# Shaping a minibinder for a TrmB family regulator

The target is a TrmB family transcriptional regulator from Halobacteria.

Target sequence: MDSEELVATLEDAGLSPYQATAYVTLLDLGTASATELAAASDVPKPRIYDVLDALESRGFVETYQNDSLRASAHSPDEVLSTLRGRAERLDAAAQEVEERWEQPELEGNHATIVREFGIVLKRAEEFISSATNQIQLSVTPTHFERLRPALMNAHDRGVSIRLSIHTDPAGEPPALDRLRGACTEARHRGLPAPFVALVDRHQTCFAHHPDSYDLYGVVVDDRTHTYVFHWYFMTSLWEHCDPLYAEPTGEPPVKYVDIRYCVRDVRGLLDEGATVEVGVEGFDITSSDPVSFDGRVTGTRFTPGSASDGVLQLAGQVTLLVETDGREVSVGGWGAIVEEVEATTITVERVIRSSGGPDA

Starting binder sequence: SDKELVEKVKELLEELEELLEEGKNGNPEAIPKWFEVQKEALDTFELVILSEEYKPEVRRLIGEFLDLQIEFDVWYFFAMMEAKRQ

Structure prediction before any mutation:
Amino acid sequence: MDSEELVATLEDAGLSPYQATAYVTLLDLGTASATELAAASDVPKPRIYDVLDALESRGFVETYQNDSLRASAHSPDEVLSTLRGRAERLDAAAQEVEERWEQPELEGNHATIVREFGIVLKRAEEFISSATNQIQLSVTPTHFERLRPALMNAHDRGVSIRLSIHTDPAGEPPALDRLRGACTEARHRGLPAPFVALVDRHQTCFAHHPDSYDLYGVVVDDRTHTYVFHWYFMTSLWEHCDPLYAEPTGEPPVKYVDIRYCVRDVRGLLDEGATVEVGVEGFDITSSDPVSFDGRVTGTRFTPGSASDGVLQLAGQVTLLVETDGREVSVGGWGAIVEEVEATTITVERVIRSSGGPDA
Amino acid sequence: SDKELVEKVKELLEELEELLEEGKNGNPEAIPKWFEVQKEALDTFELVILSEEYKPEVRRLIGEFLDLQIEFDVWYFFAMMEAKRQ
Repeated sequence: MDSEELVATLEDAGLSPYQATAYVTLLDLGTASATELAAASDVPKPRIYDVLDALESRGFVETYQNDSLRASAHSPDEVLSTLRGRAERLDAAAQEVEERWEQPELEGNHATIVREFGIVLKRAEEFISSATNQIQLSVTPTHFERLRPALMNAHDRGVSIRLSIHTDPAGEPPALDRLRGACTEARHRGLPAPFVALVDRHQTCFAHHPDSYDLYGVVVDDRTHTYVFHWYFMTSLWEHCDPLYAEPTGEPPVKYVDIRYCVRDVRGLLDEGATVEVGVEGFDITSSDPVSFDGRVTGTRFTPGSASDGVLQLAGQVTLLVETDGREVSVGGWGAIVEEVEATTITVERVIRSSGGPDA
Repeated sequence: SDKELVEKVKELLEELEELLEEGKNGNPEAIPKWFEVQKEALDTFELVILSEEYKPEVRRLIGEFLDLQIEFDVWYFFAMMEAKRQ
């Protein structure tokens, strides 16, 4: 493997261009001061200390003081051994997940450890290109721009897209004109995060952030594993990010792919005395048969203590009660257990408001 | 100061590790406390990540934090699924 191939491989494994180039350059030098390495690798001098710290935290280099900060590279064999050790731990965790969640409908549990980030990103692009319902993404601005054409095409198909943008502290999120047409909603936080792509409730691409000790990713096509990553996305990323962009809420019809948001909004309308008519697409939880119906919302149920602004806990109950054909059907969201129907899409089709009080 | 914020992050990460172990050992009160401490850690990281003086150490701590979040969320998911089967 020549130096250019090694650099490309390390970048695919999640190193930044500066980190990969600096490491490979240091392999050739053996040892170097930070200043010597910056010059030899064309890494900007202000960036070399961060690069060395990232490499050291990953086990690629060792730094020490000898009149100045100096670095030496760990051998490629040592680096590869470290990476394999981490891959084995992740694979063991995935096997434990499979063993604990054994059900007939989950027999196709497939988690693939992927050593190159470029492969993770390519698989994410493929899943996004075939998406029909929803996408949840945690990305840097750079990776957002690379996925943007596929995201725009998915958005044109009516796919709901949640975009969690994560930057370094000096980084800027994408401009609003880049987000418009490429997502339904975007949030931002100036802290690093893993790459996450969740598509249609059953497809996951995941890669550790470059500052994490692990340098590989996971590709999953399985509902249970994807739901686990959805919990991570919501509880550790999305709910802690600041709003950046959201499509305007229009007049009905209003489509929801997340029942938590639907119940939040419908609850407000019911409290105002409105009649709310919805369309529900999903499946019967017991039979797994597809269902599609229209009806009138008769109520909601949700776990007490949820935040008033729509921050509902995933562990809690969130249920929409819908009257159709003279009976009341209980509707849940992703992972519904106590409801009759798991909704994949709920559309608020009509909102009928009183023009005044009963005697007005 | 930046130094005080770095020490605070270290303390918060130690607390998160302890809360994860408490949760694994069957203490349900660890879960709401985890989310409380996690939010404080995120807020504190947001302040100290701008530090040039402590940048390498903060980056290392962020990596540890991200890994710890994943470990918790995997455990938490299975703990909640097991409780539903009871």

All structures and outcomes here are computed predictions, untested by experiment.

## The third binder helix and the target's aromatic residues

Variant 1 changes the binder's isoleucine 70 to phenylalanine, and predicted affinity increases. Ile70 rests against target Phe206 and Tyr232, whereas Phe70 keeps both and also reaches Phe229. The larger ring probably fills this aromatic patch more completely. This variant becomes the baseline for further edits.

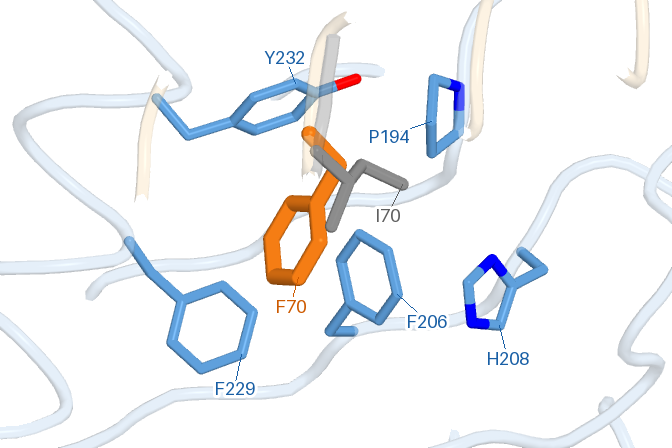
Isoleucine 70 to phenylalanine beside target Phe206, Phe229 and Tyr232, with the old side chain gray, the new one orange and target residues blue. Throughout, dashed lines are the polar contacts of just the one model drawn; the description keeps to bonds found in a majority of the models.

Variant 2 pairs leucine 50 to isoleucine with phenylalanine 77 to tyrosine, and ranks about level with the baseline. In a binder loop, Ile50 still meets target Pro169, and on the third helix, Tyr77 still lies against target Tyr227, Val228 and Trp231. Elsewhere, binder Asp73 gains contact with target Trp231, while binder Arg59 loses its salt bridge to target Asp168. Neither edit is kept.

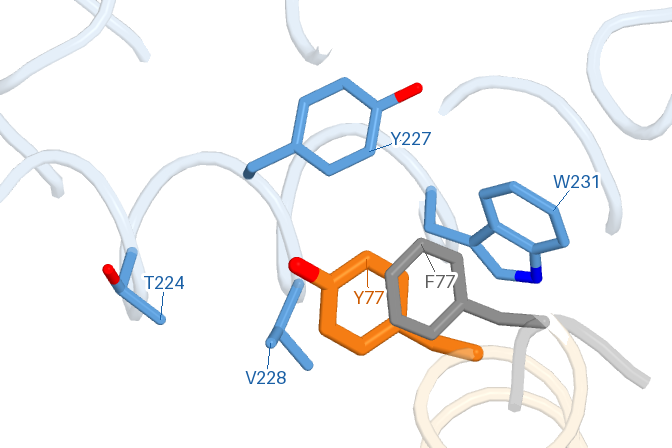
Phenylalanine 77 to tyrosine, with target Thr224, Tyr227, Val228 and Trp231.

Variant 3 changes phenylalanine 77 to tyrosine alone, and predicted affinity holds steady. Either ring touches the same target residues, so the hydroxyl appears to add little. This also suggests that Ile50 is roughly neutral in variant 2. The baseline retains Phe77.

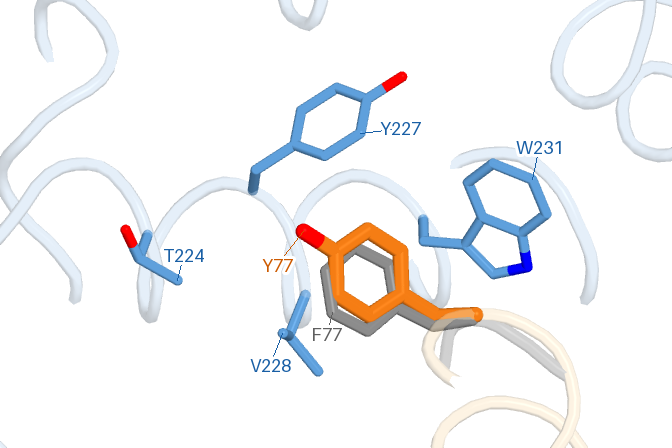
Phenylalanine 77 to tyrosine near target Tyr227, Val228 and Trp231, with the old binder overlaid on the new pose.

## The target's loops and neighboring helical surface

Variant 4 combines leucine 50 to aspartate with arginine 59 to aspartate, for a large predicted loss. Binder Asp50 still touches target Pro169. On the third helix, however, Arg59 forms salt bridges with target Asp168 and Asp211, while Asp59 finds no lasting partner. Adding negative charges near these acidic loops plausibly causes repulsion, though the two edits' effects cannot be separated.

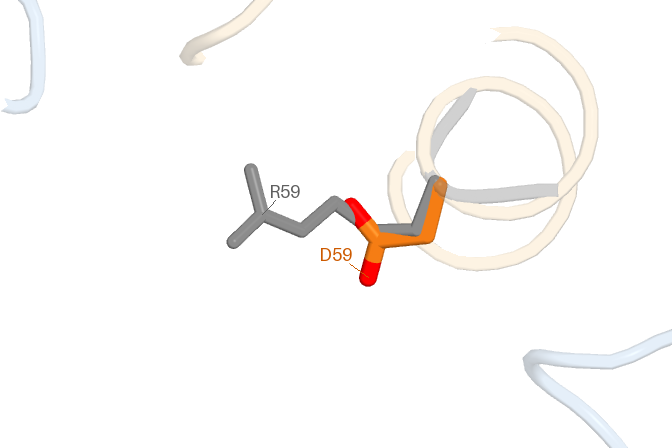
Arginine 59 to aspartate, with the old binder overlaid on the new pose and no target residue close enough to draw.

Variant 5, aspartate 43 to asparagine with phenylalanine 77 to proline, ranks far lower. On the binder's second helix, Asp43 only grazes target Arg189, and Asn43 has no stable contact. Binder Pro77 keeps target Trp231 but gives up Tyr227 and Val228. Proline lacks both a broad aromatic face and the backbone hydrogen that a helix needs, making it a likely cause, although neither edit is tested alone.

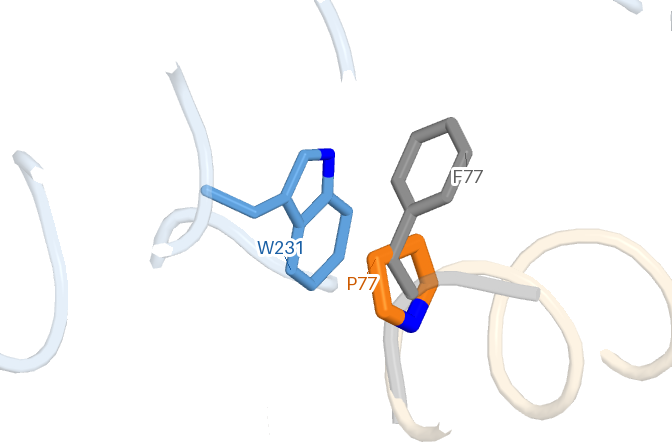
Phenylalanine 77 to proline beside target Trp231, with the old binder overlaid on the new pose.

Variant 6 changes aspartate 67 to glycine and is expected to hurt binding. In the baseline, binder Asp67 forms hydrogen bonds with target His208 and Ser212. Glycine has no side chain to replace them, and the adjacent binder Leu66 loses contact with target Ala193. Glycine's flexibility may also weaken the third helix, so Asp67 stays.

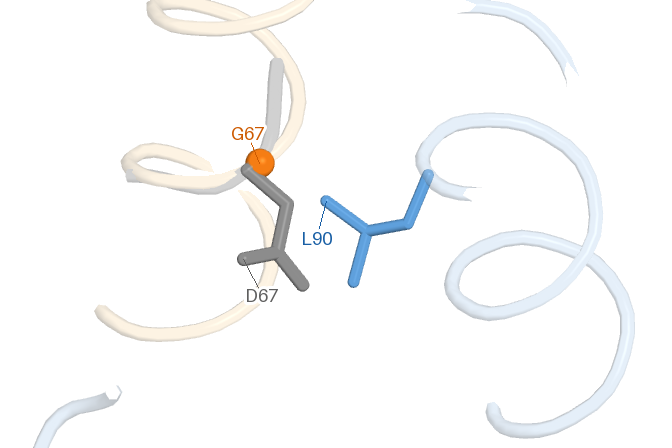
Aspartate 67 to glycine near target Leu90, with the old binder overlaid on the new pose.

Variant 7 makes two edits in the third helix, glycine 63 to tyrosine and valine 74 to leucine, and predicted affinity decreases sharply. Gly63 lightly brushes target Asp211 and Ser212, whereas Tyr63 presses against target His209 and hydrogen bonds to it. Leu74, like valine, only skims target Val228. Meanwhile, binder Arg59 loses its salt bridge to target Asp211, and binder Leu42 and Ile49 lose target Arg189 and Pro192, respectively. The added bulk may disturb more than the new hydrogen bond repays, but neither edit can be singled out.

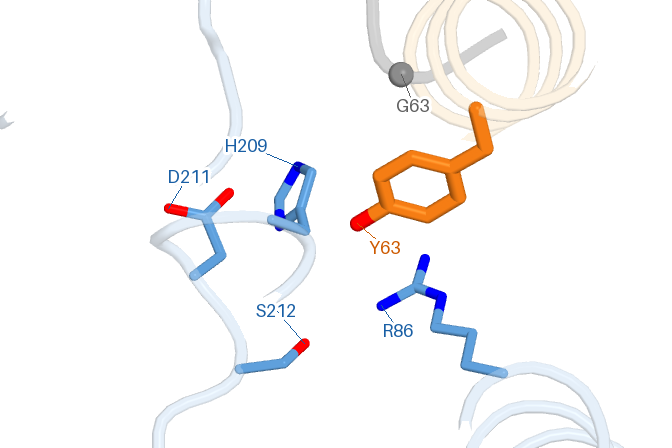
Glycine 63 to tyrosine among target Arg86, His209, Asp211 and Ser212.

Variant 8, leucine 50 to glutamine, leaves the ranking essentially unchanged. Gln50 sits against target Pro169 as leucine does, and binder Val74 picks up target Val97. This loop position evidently tolerates a neutral polar side chain. The baseline still carries only the edit at position 70.

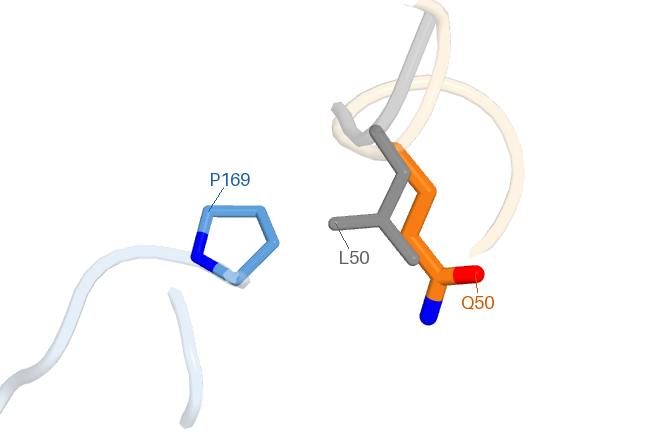
Leucine 50 to glutamine beside target Pro169, with the old binder overlaid on the new pose.

## Around target His240 and Pro192

Variant 9 joins glutamine 38 to glutamate with tyrosine 76 to histidine, and ranks higher. On the second helix, Gln38 makes only glancing contact with target Ser236 and His240, while Glu38 settles against His240 and forms a hydrogen bond. On the third helix, His76 preserves tyrosine's contact with target Trp231. Binder Asp73 also gains that tryptophan, and binder Leu42 loses target Arg189. A carboxylate is a good partner for histidine, which could explain the gain, but the credit belongs to the pair. Both edits enter the baseline.

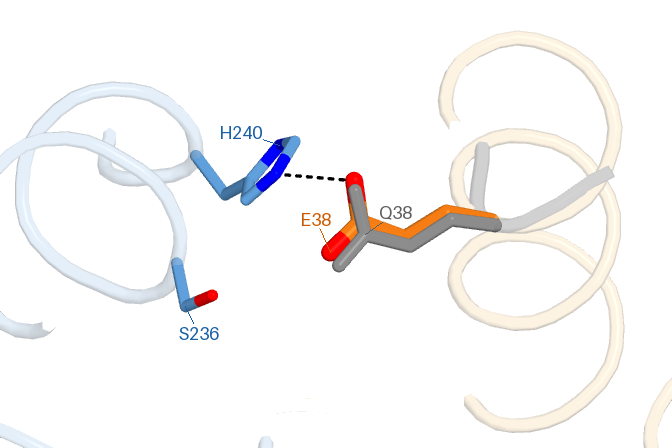
Glutamine 38 to glutamate, with target Ser236 and His240.

Variant 10 changes isoleucine 62 to phenylalanine, giving a predicted gain. From the third helix, Ile62 reaches only target Pro192, while Phe62 spans target Leu191, Pro192 and His209. Binder Leu50 also comes into contact with target Asp168. The broad ring probably buries more surface by bridging these target loops. Phe62 joins the baseline.

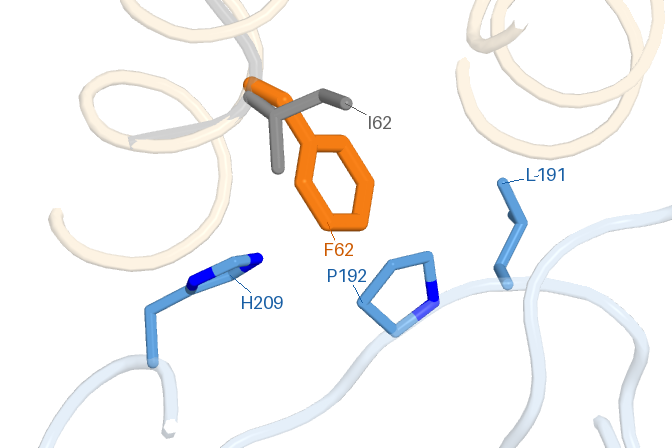
Isoleucine 62 to phenylalanine near target Leu191, Pro192 and His209, with the old binder overlaid on the new pose.

## The target helix from Tyr227 to Ser236

Variant 11, glutamine 69 to methionine with phenylalanine 77 to tryptophan, ranks far worse. Binder Gln69 fits against target Ser236, which Met69 scarcely reaches. Binder Trp77 retains the phenylalanine's partners and adds target Trp101. These contacts do not readily explain so large a loss. Removing a polar group beside the serine or crowding the aromatic site could each contribute.

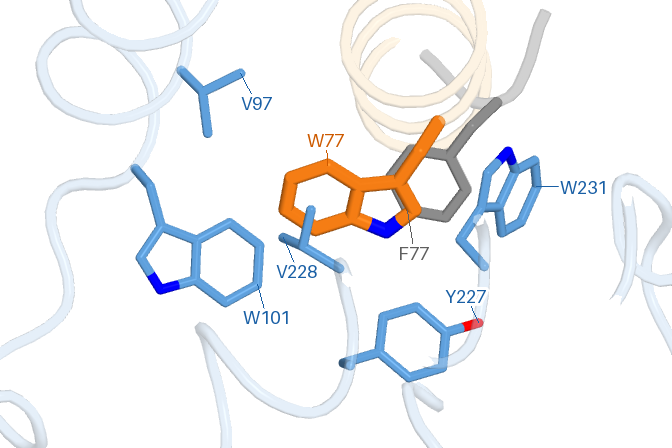
Phenylalanine 77 to tryptophan among target Val97, Trp101, Tyr227, Val228 and Trp231.

Variant 12 combines phenylalanine 70 to leucine with aspartate 73 to phenylalanine, and is expected to hurt binding greatly. The binder shifts on the target. Position 70 leaves target Phe229 and Tyr232 for Arg86, Arg89 and Leu90. Binder Asp73 lies against target Tyr232 and hydrogen bonds to Thr235 and Ser236, whereas Phe73 touches target Leu90, Val228, Trp231 and Tyr232 without those bonds. Binder His76 also loses target Trp231. The new contacts seem to reflect displacement more than a closer fit.

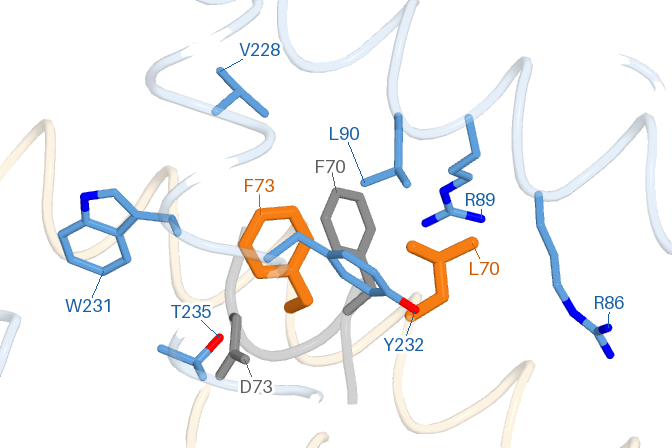
Aspartate 73 to phenylalanine and phenylalanine 70 to leucine, with target residues including Arg86, Leu90, Trp231 and Tyr232.

Variant 13 changes only aspartate 73 to tyrosine, and the predicted loss is large. Tyr73 keeps contact with target Tyr232, but the hydrogen bonds to target Thr235 and Ser236 disappear and the binder moves again. Together with variant 12, this suggests that a compact hydrogen bond acceptor here holds the binder in place in a way that a bulky ring cannot.

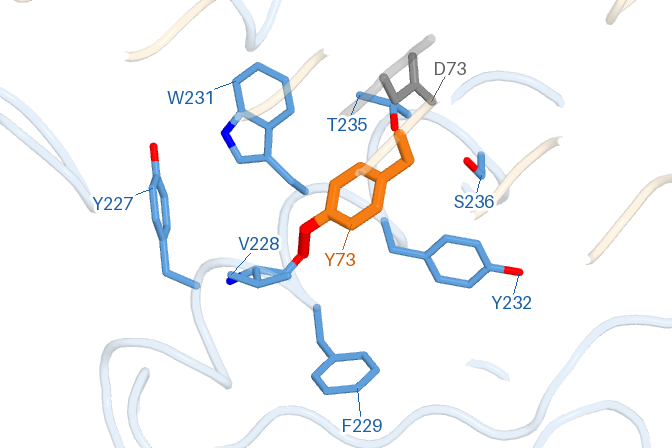
Aspartate 73 to tyrosine, with target residues including Trp231, Tyr232, Thr235 and Ser236.

## The whole interface

The best design is variant 10, which carries Glu38, Phe62, Phe70 and His76. It ranks far higher than the start, and its interface is predicted with confidence.

Final binder sequence: SDKELVEKVKELLEELEELLEEGKNGNPEAIPKWFEVEKEALDTFELVILSEEYKPEVRRLFGEFLDLQFEFDVWHFFAMMEAKRQ

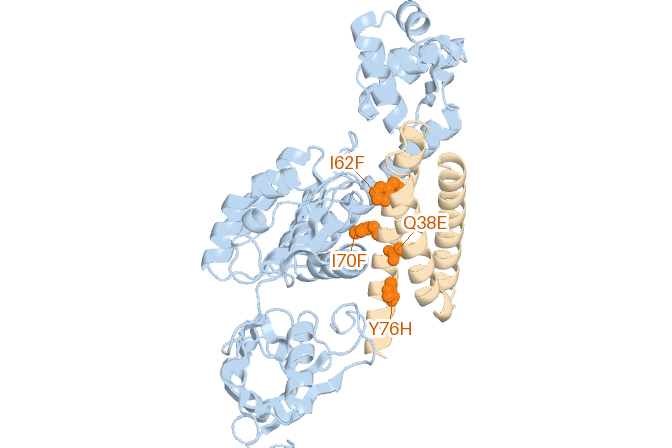
The final complex, with the target pale blue, the binder pale orange and side chains that differ from the start as orange spheres.

The predictions favor a binder whose third helix presents well-placed aromatic rings. Phe62 covers target Leu191, Pro192 and His209, Phe70 meets target Phe229 and Tyr232, and phenylalanine or tyrosine at position 77 lies against target Tyr227, Val228 and Trp231. Among these rings, binder Asp73 supplies hydrogen bonds to target Thr235 and Ser236. Binder Glu38 and His76, facing target His240 and Trp231, are favored as a pair. The final model also sets binder Asp43 and Glu46 against target Arg189, and binder Leu42, Phe45 and Ile49 against target Leu191, though no variant isolates their contributions. Binder position 50 accepts leucine, isoleucine or glutamine.

The predictions also favor retaining binder Asp67 and, less certainly, Arg59, although neither is among the final model's main contacts. They disfavor glycine at 67 and a large ring at 73. On the evidence of paired edits only, they also discourage aspartates at 50 and 59, Asn43 with Pro77, Tyr63 with Leu74, and Met69 with Trp77. Against this target, a larger side chain is expected to help where it extends existing packing and leaves the surrounding polar contacts intact.